# Design review of a minibinder against TsaE

The target was the tRNA threonylcarbamoyladenosine biosynthesis protein TsaE from Chitinophagia.

Target sequence: MEWLYHINEIEKIASELLTQFGHTRVWALEAPMGAGKTTLISAICKNMGVKDQVSSPTFAIMNEYHANDKVIYHMDWYRLKDEAEAQRAGVEMALEEADFCIVEWPEKALALLPSDTQFIKIDIIDTDHRRIYIP

Starting binder sequence: SVKTYPYIALSDEAFELQRKMLKLIRKQARLLEESGGKDEEARRRLNIAKKYFKELFRHIKDGNKDPEAYRRVVKILDKMIREWG

This is the structural model for those sequences.
Amino acid sequence: MEWLYHINEIEKIASELLTQFGHTRVWALEAPMGAGKTTLISAICKNMGVKDQVSSPTFAIMNEYHANDKVIYHMDWYRLKDEAEAQRAGVEMALEEADFCIVEWPEKALALLPSDTQFIKIDIIDTDHRRIYIP
Amino acid sequence: SVKTYPYIALSDEAFELQRKMLKLIRKQARLLEESGGKDEEARRRLNIAKKYFKELFRHIKDGNKDPEAYRRVVKILDKMIREWG
């Protein structure tokens, strides 16, 4: 399953991803630096009803957003060294508590993700185009 | 407004509870799945275990401002681990 899109189409792509994968609780986003992860995550959160401004929690472990009565966690694992550090930071409890969770840099602690995690990969095609696929 | 959570170093107690409770939750979820959703005891145990595991995290996330309530949750989790673990 694959989407090729121009970066100005990101709201449409976010809606399509939610239609396809909105039944899953945890999304793991694998993408290179500069791929537009935060812009896509912001569009996804808006589509779910989040009113807050969405930004990367790179220097913290997690941002908490609210969409009506639902709790959404936006995690960035970039600064984690390994799975042991992630476990000690309580990542597994956070994954269990959230109604919905999006994880950036999931490769830092892959083994901690639930077995039903939806993996989503983003490739940079050129300046204005991205490719999303299910690995 | 957005709540941002820094790295939280779990205490040894909370770290062990995280490990043991996830094992218990995964066991009950597996039993329920293997039964086609019909194992009512596994469903009950899973729901209760998830509830108190989430409460543990909320106490930790909020800076453990009510230590007596935190201790009551730990006591409940310890009992579940002894009985269902």

All structures and binding outcomes here were computed, and none was checked by experiment.

## The binder loop beside target R88 and I61

In step 1, the L10D and F53S variant was predicted to bind less tightly than the starting design, which remained the parent sequence. Loop residue L10 had packed against target R88, G90 and M93 and shared a backbone hydrogen bond with R88, whereas aspartate made no lasting contact. In helix 2, F53S traded packing on target M93 and E96 for a hydrogen bond to E97. Both substitutions removed nonpolar cover from target M93, a plausible reason for the loss.

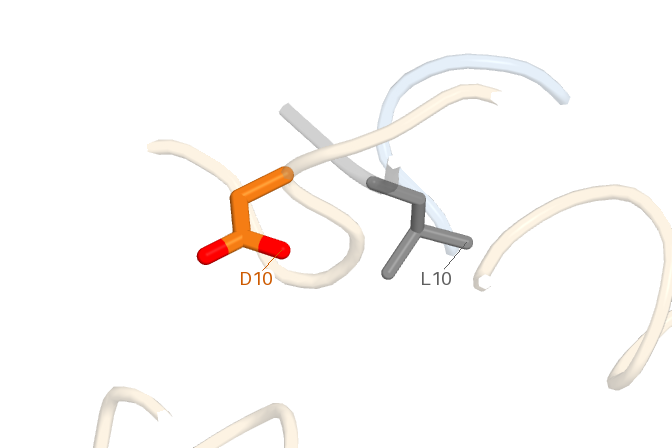
L10D with the old binder laid onto the new pose, the old side chain gray and the new orange; target residues, otherwise blue, are too distant to appear. The close-ups each come from a single predicted structure, whose polar contacts are dashed; the description keeps to bonds found in a majority of the models.

In step 2, L10E alone sharply lowered predicted binding, and the binder could not be placed reliably on the target. The patch around target G90 and M93 probably suited leucine much better than a carboxylate, which is costly to shield from water.

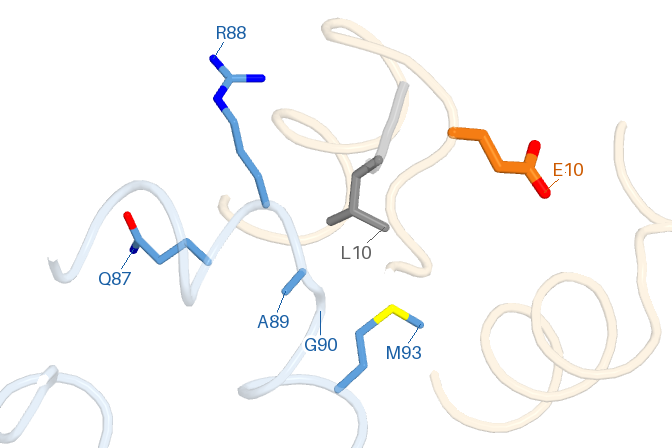
L10E beside target Q87, R88, A89, G90 and M93.

The Y7I and A9D variant of step 3 was expected to bind more tightly, and became the parent sequence. Binder I7 kept the tyrosine's contact with target I61 but lost L80, while position 9 only grazed target R88 before and after. Aspartate may have complemented that arginine's charge, but the contacts did not explain the gain.

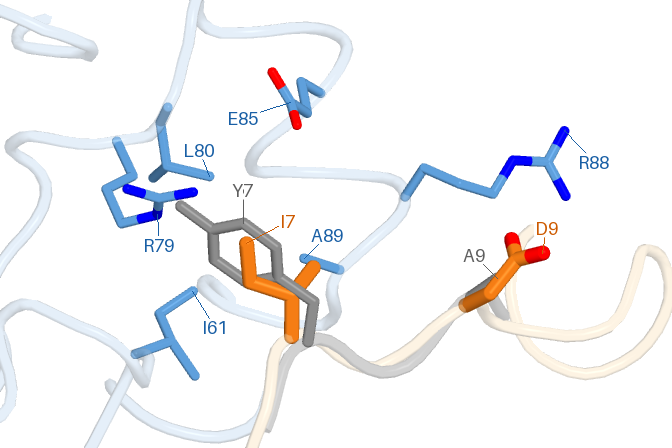
Y7I and A9D near target I61, L80 and R88.

## Helix 2 against target M93 and A94

For step 4, F15L with F57L, the short version was likely much worse binding. In helix 1, L15 still lay against target Q87 and R88. In helix 2, L57 kept target M93, A94 and E97 but no longer reached M62 or Y73, and binder I60 lost its contact with target M93. Leucine may have underfilled this site, although F15L could also have contributed.

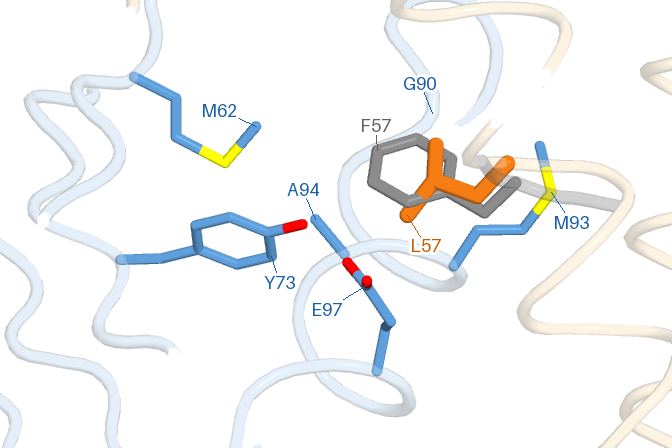
F57L among target M62, Y73, M93, A94 and E97.

With F57W in step 5, predicted binding improved, and the substitution was carried forward. Tryptophan retained target M93, A94 and E97, reached G90, lost M62, and hydrogen-bonded to Y73 instead of packing against it. The larger ring probably filled the site more fully.

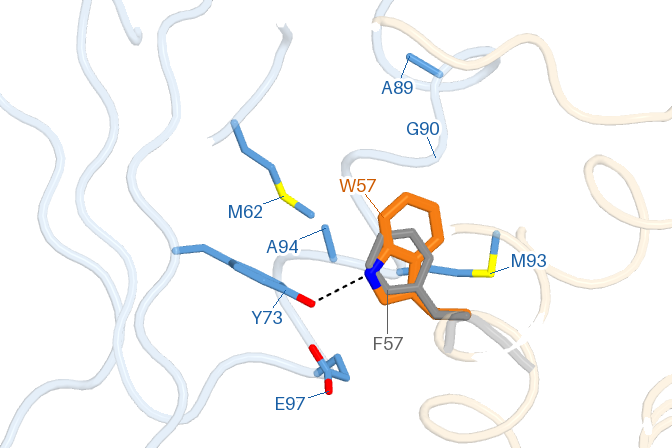
F57W among target M62, Y73, G90, M93 and E97.

## The strand pairing and the helical contacts

In step 6, the Y5E, F15I, F53V and K54R variant was predicted to bind far less tightly than the parent sequence, with no dependable placement. Binder Y5 had paired its backbone with target I61 and M62 and hydrogen-bonded to E64, which a glutamate could repel. The binder also lost the rings covering target Q87, R88, M93 and E96, and changed a lysine lying on E96 and E97, so no single cause was identifiable.

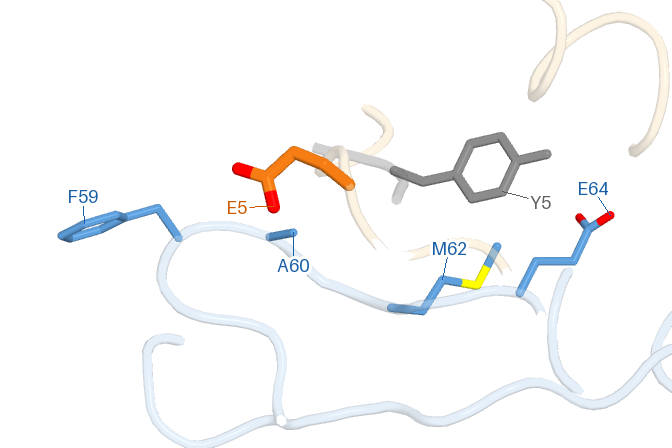
Y5E, overlaid on the earlier design's pose, with target F59, A60, M62 and E64.

In step 7, Y5L, F15D, K54L and K61F greatly lowered modelled binding and left the binding mode uncertain. Binder K61 had formed salt bridges with target E64 and E97 and a hydrogen bond with Y73. Removing both lysines from this acidic surface was probably costly, though the lost rings at binder positions 5 and 15 may have mattered as much.

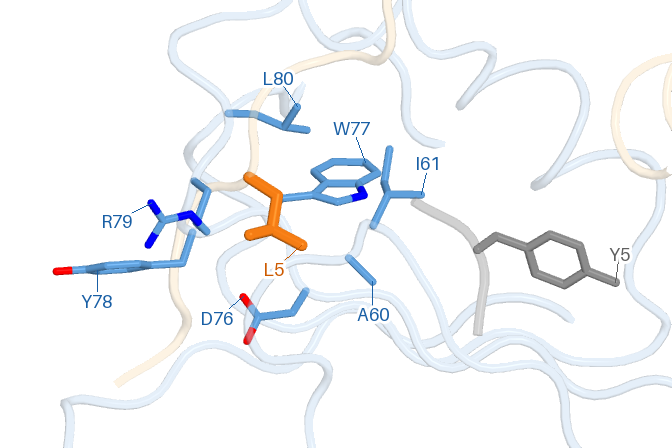
Y5L, overlaid on the earlier design's pose, with target A60, I61 and D76 through L80.

The P6V, I8L, Q18L and L22N variant of step 8 was expected to bind far more weakly, and gave no trustworthy complex. The loop residues P6 and I8 had only brushed the target. In helix 1, Q18 had hydrogen-bonded to target E92 and the backbone of Q87 and M93, and binder L22 had packed against target E92. A leucine side chain cannot make the glutamine's bonds, which offered one possible explanation.

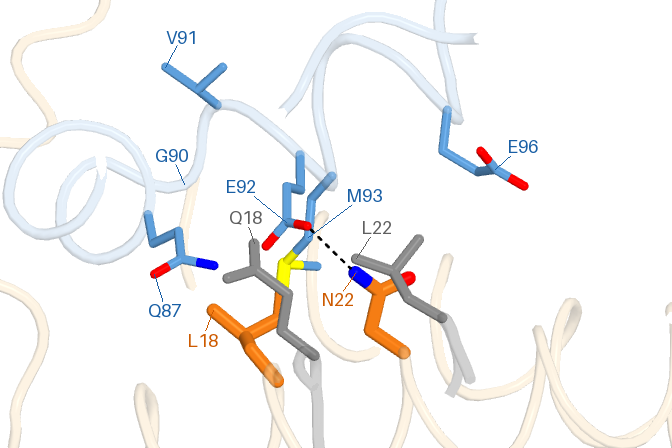
Q18L and L22N near target Q87, E92 and M93.

For step 9, combining V2G, K3M, I7Q and R58M, the forecast was much worse binding, with no reliable docked arrangement. Binder V2 had rested on target D52, N63 and Y65, binder K3 had paired with target E64, and binder I7 had made only glancing contact. Glycine removed a packing side chain and R58M removed the charge that bridged to target E97, but their separate costs were unknown.

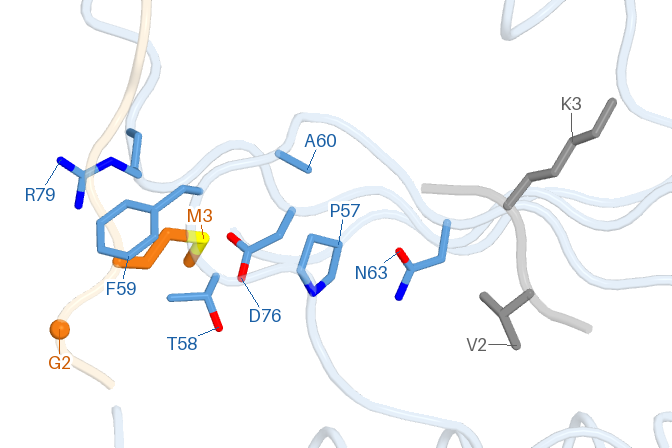
V2G and K3M, overlaid on the earlier design's pose, near target F59, A60, N63 and D76.

## The edge of helix 1 and the loop near target F59

With R19Q in step 10, predicted binding was essentially untouched, and the parent sequence was retained. The helix 1 arginine had made no persistent contact, and glutamine only skimmed target Q87 and E92, consistent with a peripheral position.

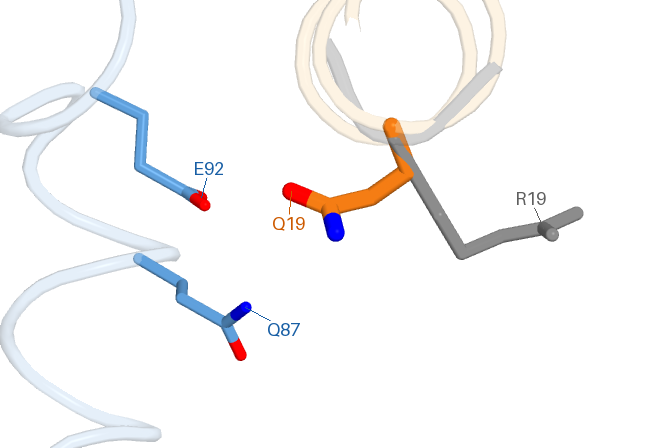
R19Q beside target Q87 and E92.

In step 11, the I7Y, D9E, D12E and R19Q variant was predicted to bind more tightly and became the parent sequence. The restored binder Y7 packed against target F59, A60, I61 and L80 and hydrogen-bonded to the D76 backbone, a broader fit than it had at the start. Binder E12 preserved the salt bridge to target R88, while binder E9 and Q19 stayed marginal. The tyrosine showed the clearest change, but its contribution was not isolated. Binder W57 lost its hydrogen bond to target Y73, suggesting that this bond was dispensable.

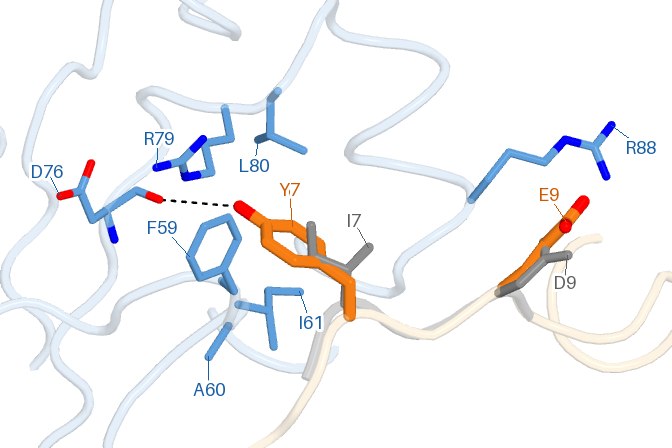
I7Y and D9E near target F59, A60, I61, D76, L80 and R88.

In step 12, P6L lowered predicted binding. Neither residue did more than graze the target near A60 and I61, but the neighbouring binder Y7 lost target F59, A60 and I61 and met E85 instead. Proline restricts the backbone, and probably helped by holding the loop so that the tyrosine could seat.

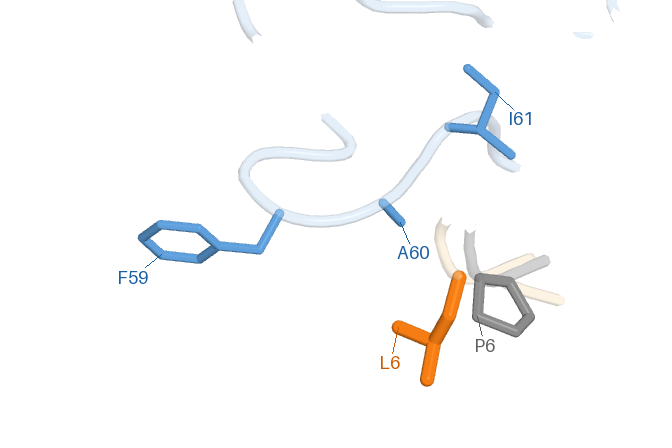
P6L beside target F59, A60 and I61.

## The site between target M62 and E97, and its surroundings

The E9M, L22Q, R26L and W57F variant of step 13 was expected to bind far less tightly than the parent sequence. Binder M9 remained peripheral and Q22 still lay against target E92, but R26L removed a salt bridge to that glutamate. Binder F57 gained packing on target Y73 and gave up G90. Either loss could have contributed.

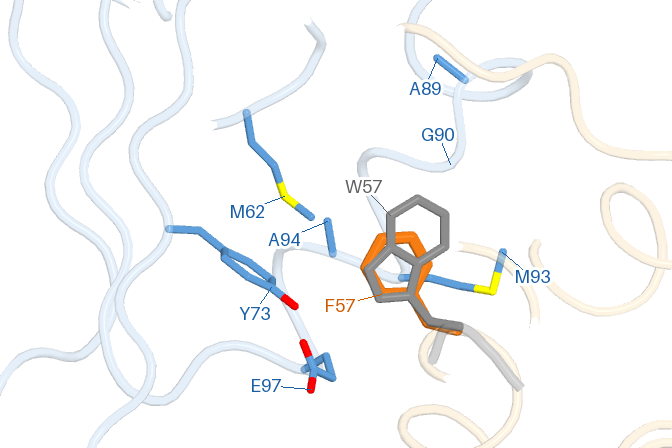
W57F among target M62, Y73, G90, M93 and E97.

For step 14, Y7I with W57K, the short version was likely much worse binding. Binder I7 held only target I61. Binder K57 formed a salt bridge with target E97 but lost the tryptophan's packing, and binder L10 no longer packed against target R88, G90 or M93. The new charge pair appeared to be poor compensation for so much nonpolar contact.

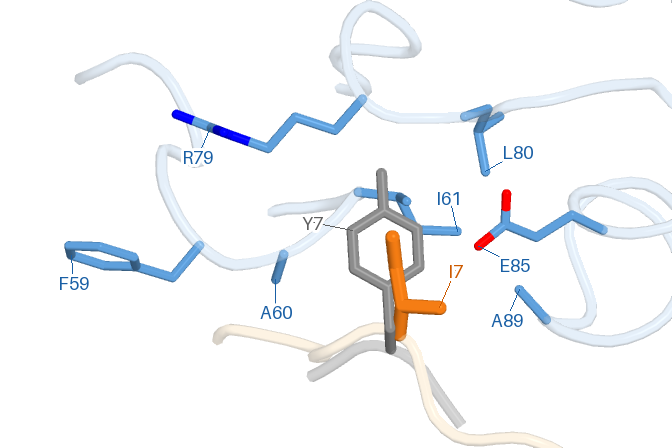
Y7I near target F59, A60, I61 and L80.

With Y5W and W57I in step 15, predicted binding was severely compromised, and no convincing complex emerged. Binder Y5 and W57 had both packed against target M62. A bulkier ring on the strand may have fitted poorly, or isoleucine may have left a gap beneath helix 2.

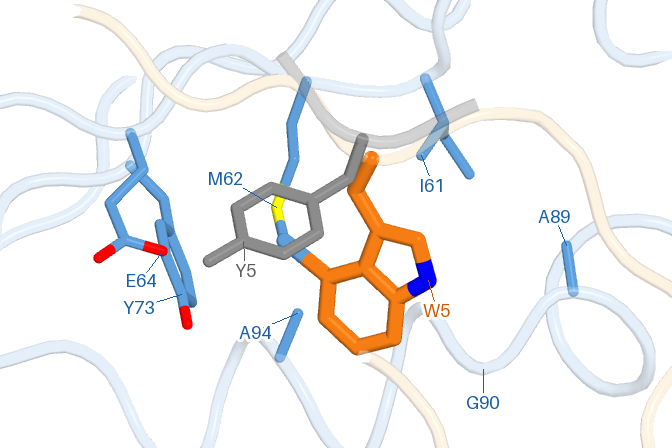
Y5W near target I61, M62, E64 and Y73.

In step 16, the Y5K and W57M variant was predicted to bind far less tightly, again without a reliable placement. Lysine could in principle pair with target E64, and methionine is hydrophobic, but neither offers a broad, rigid face. Losing both rings beside target M62 was a plausible cause.

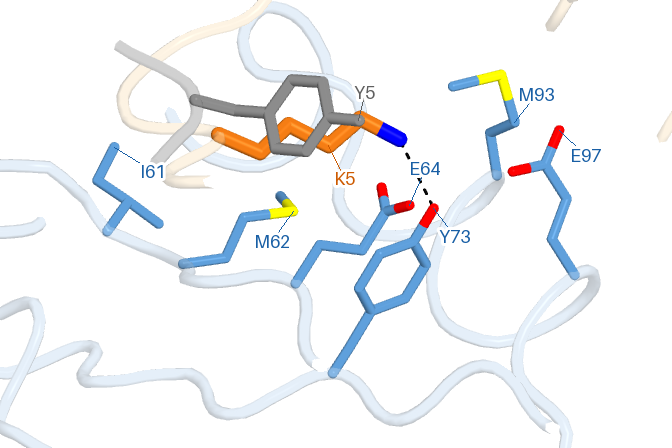
Y5K near target I61, M62, E64 and Y73.

In step 17, Q19R, A49L, K54R and W57F sharply lowered computed binding. Binder R19 and L49 made no sustained target contact, and R54 lay against target E97 as the lysine had. Binder F57 again exchanged target G90 for Y73. Elsewhere, binder Y7 lost target F59, and binder Q18 lost its hydrogen bond to target E92, so the cost may have been spread across the interface.

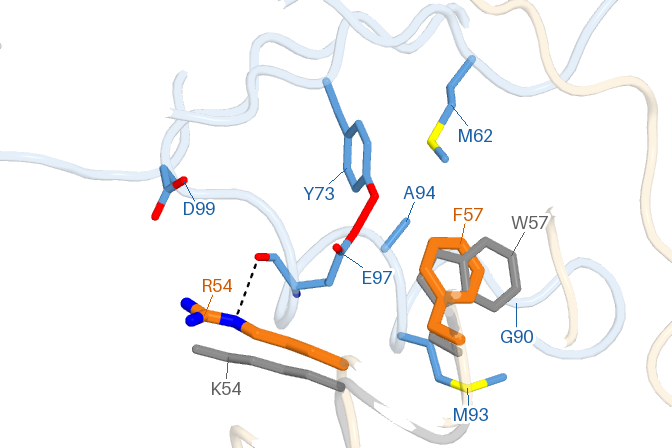
W57F and K54R near target Y73, G90, M93, E97 and D99.

The Q19R and W57F variant of step 18 was expected to bind far less tightly than the parent sequence. Binder R19 made no lasting contact, F57 reached target Y73 but not G90, and binder Y7 again lost target F59. Since exchanging arginine and glutamine had been neutral in step 10, albeit in an earlier parent sequence, W57F was the likelier cause. That reading agreed with step 5.

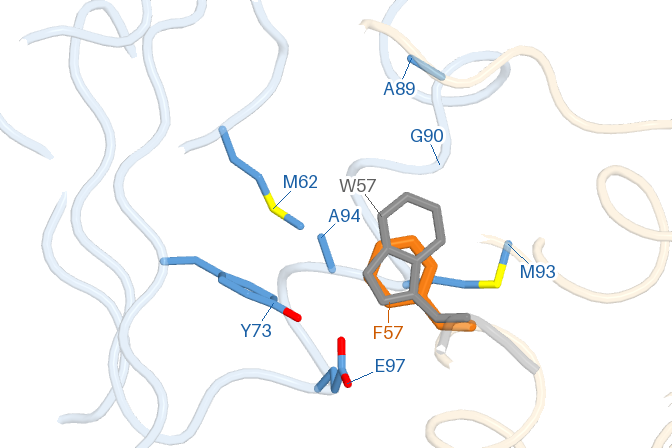
W57F among target M62, Y73, G90, M93, A94 and E97.

## What TsaE asked of a binder

The best design came from step 11 and was predicted to bind far better than the start, in a confidently modelled complex. Its net substitutions were A9E, D12E, R19Q and F57W.

Final binder sequence: SVKTYPYIELSEEAFELQQKMLKLIRKQARLLEESGGKDEEARRRLNIAKKYFKELWRHIKDGNKDPEAYRRVVKILDKMIREWG

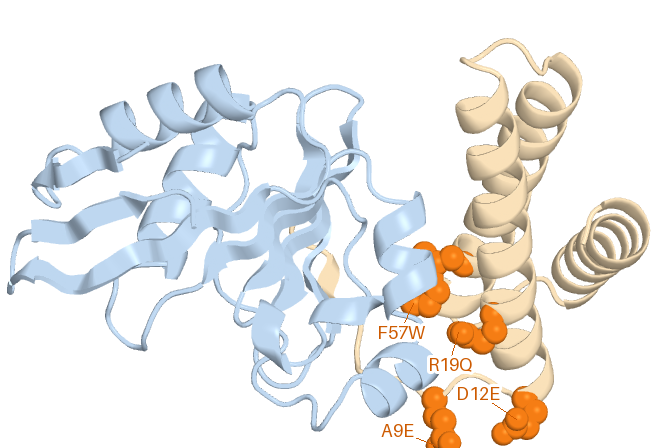
The final complex, with the target pale blue, the binder pale orange and side chains that differ from the start as orange spheres.

The predictions favored hydrophobic cover around target G90, M93 and A94. The firmest evidence was for tryptophan over phenylalanine at binder position 57 and leucine over an acidic residue at position 10. Binder F53, L56 and I60 completed the packing around target M93.

They also favored a binder strand paired along target I61 to E64, carrying Y5 and followed by proline at position 6. Tyrosine at binder position 7 reached furthest across target F59 to I61 and L80, although isoleucine also appeared in an improved variant.

Around this core, the favored designs matched the target's charges: an acidic binder residue 12 faced target R88, binder Q18 and R26 met target E92, and binder K50, R58 and K61 bridged to the acidic patch of target E64, E96 and E97. Binder F15 covered target Q87 and R88. None of these positions was tested alone, so their individual weights remained uncertain. Binder position 19 tolerated either arginine or glutamine.

The predictions argued against a carboxylate at binder position 10, leucine in place of P6, and smaller side chains at position 57. On the weaker evidence of combined substitutions, they also disfavored replacing binder Y5, F15 or F53, or removing the polar and basic side chains that faced the target's glutamates.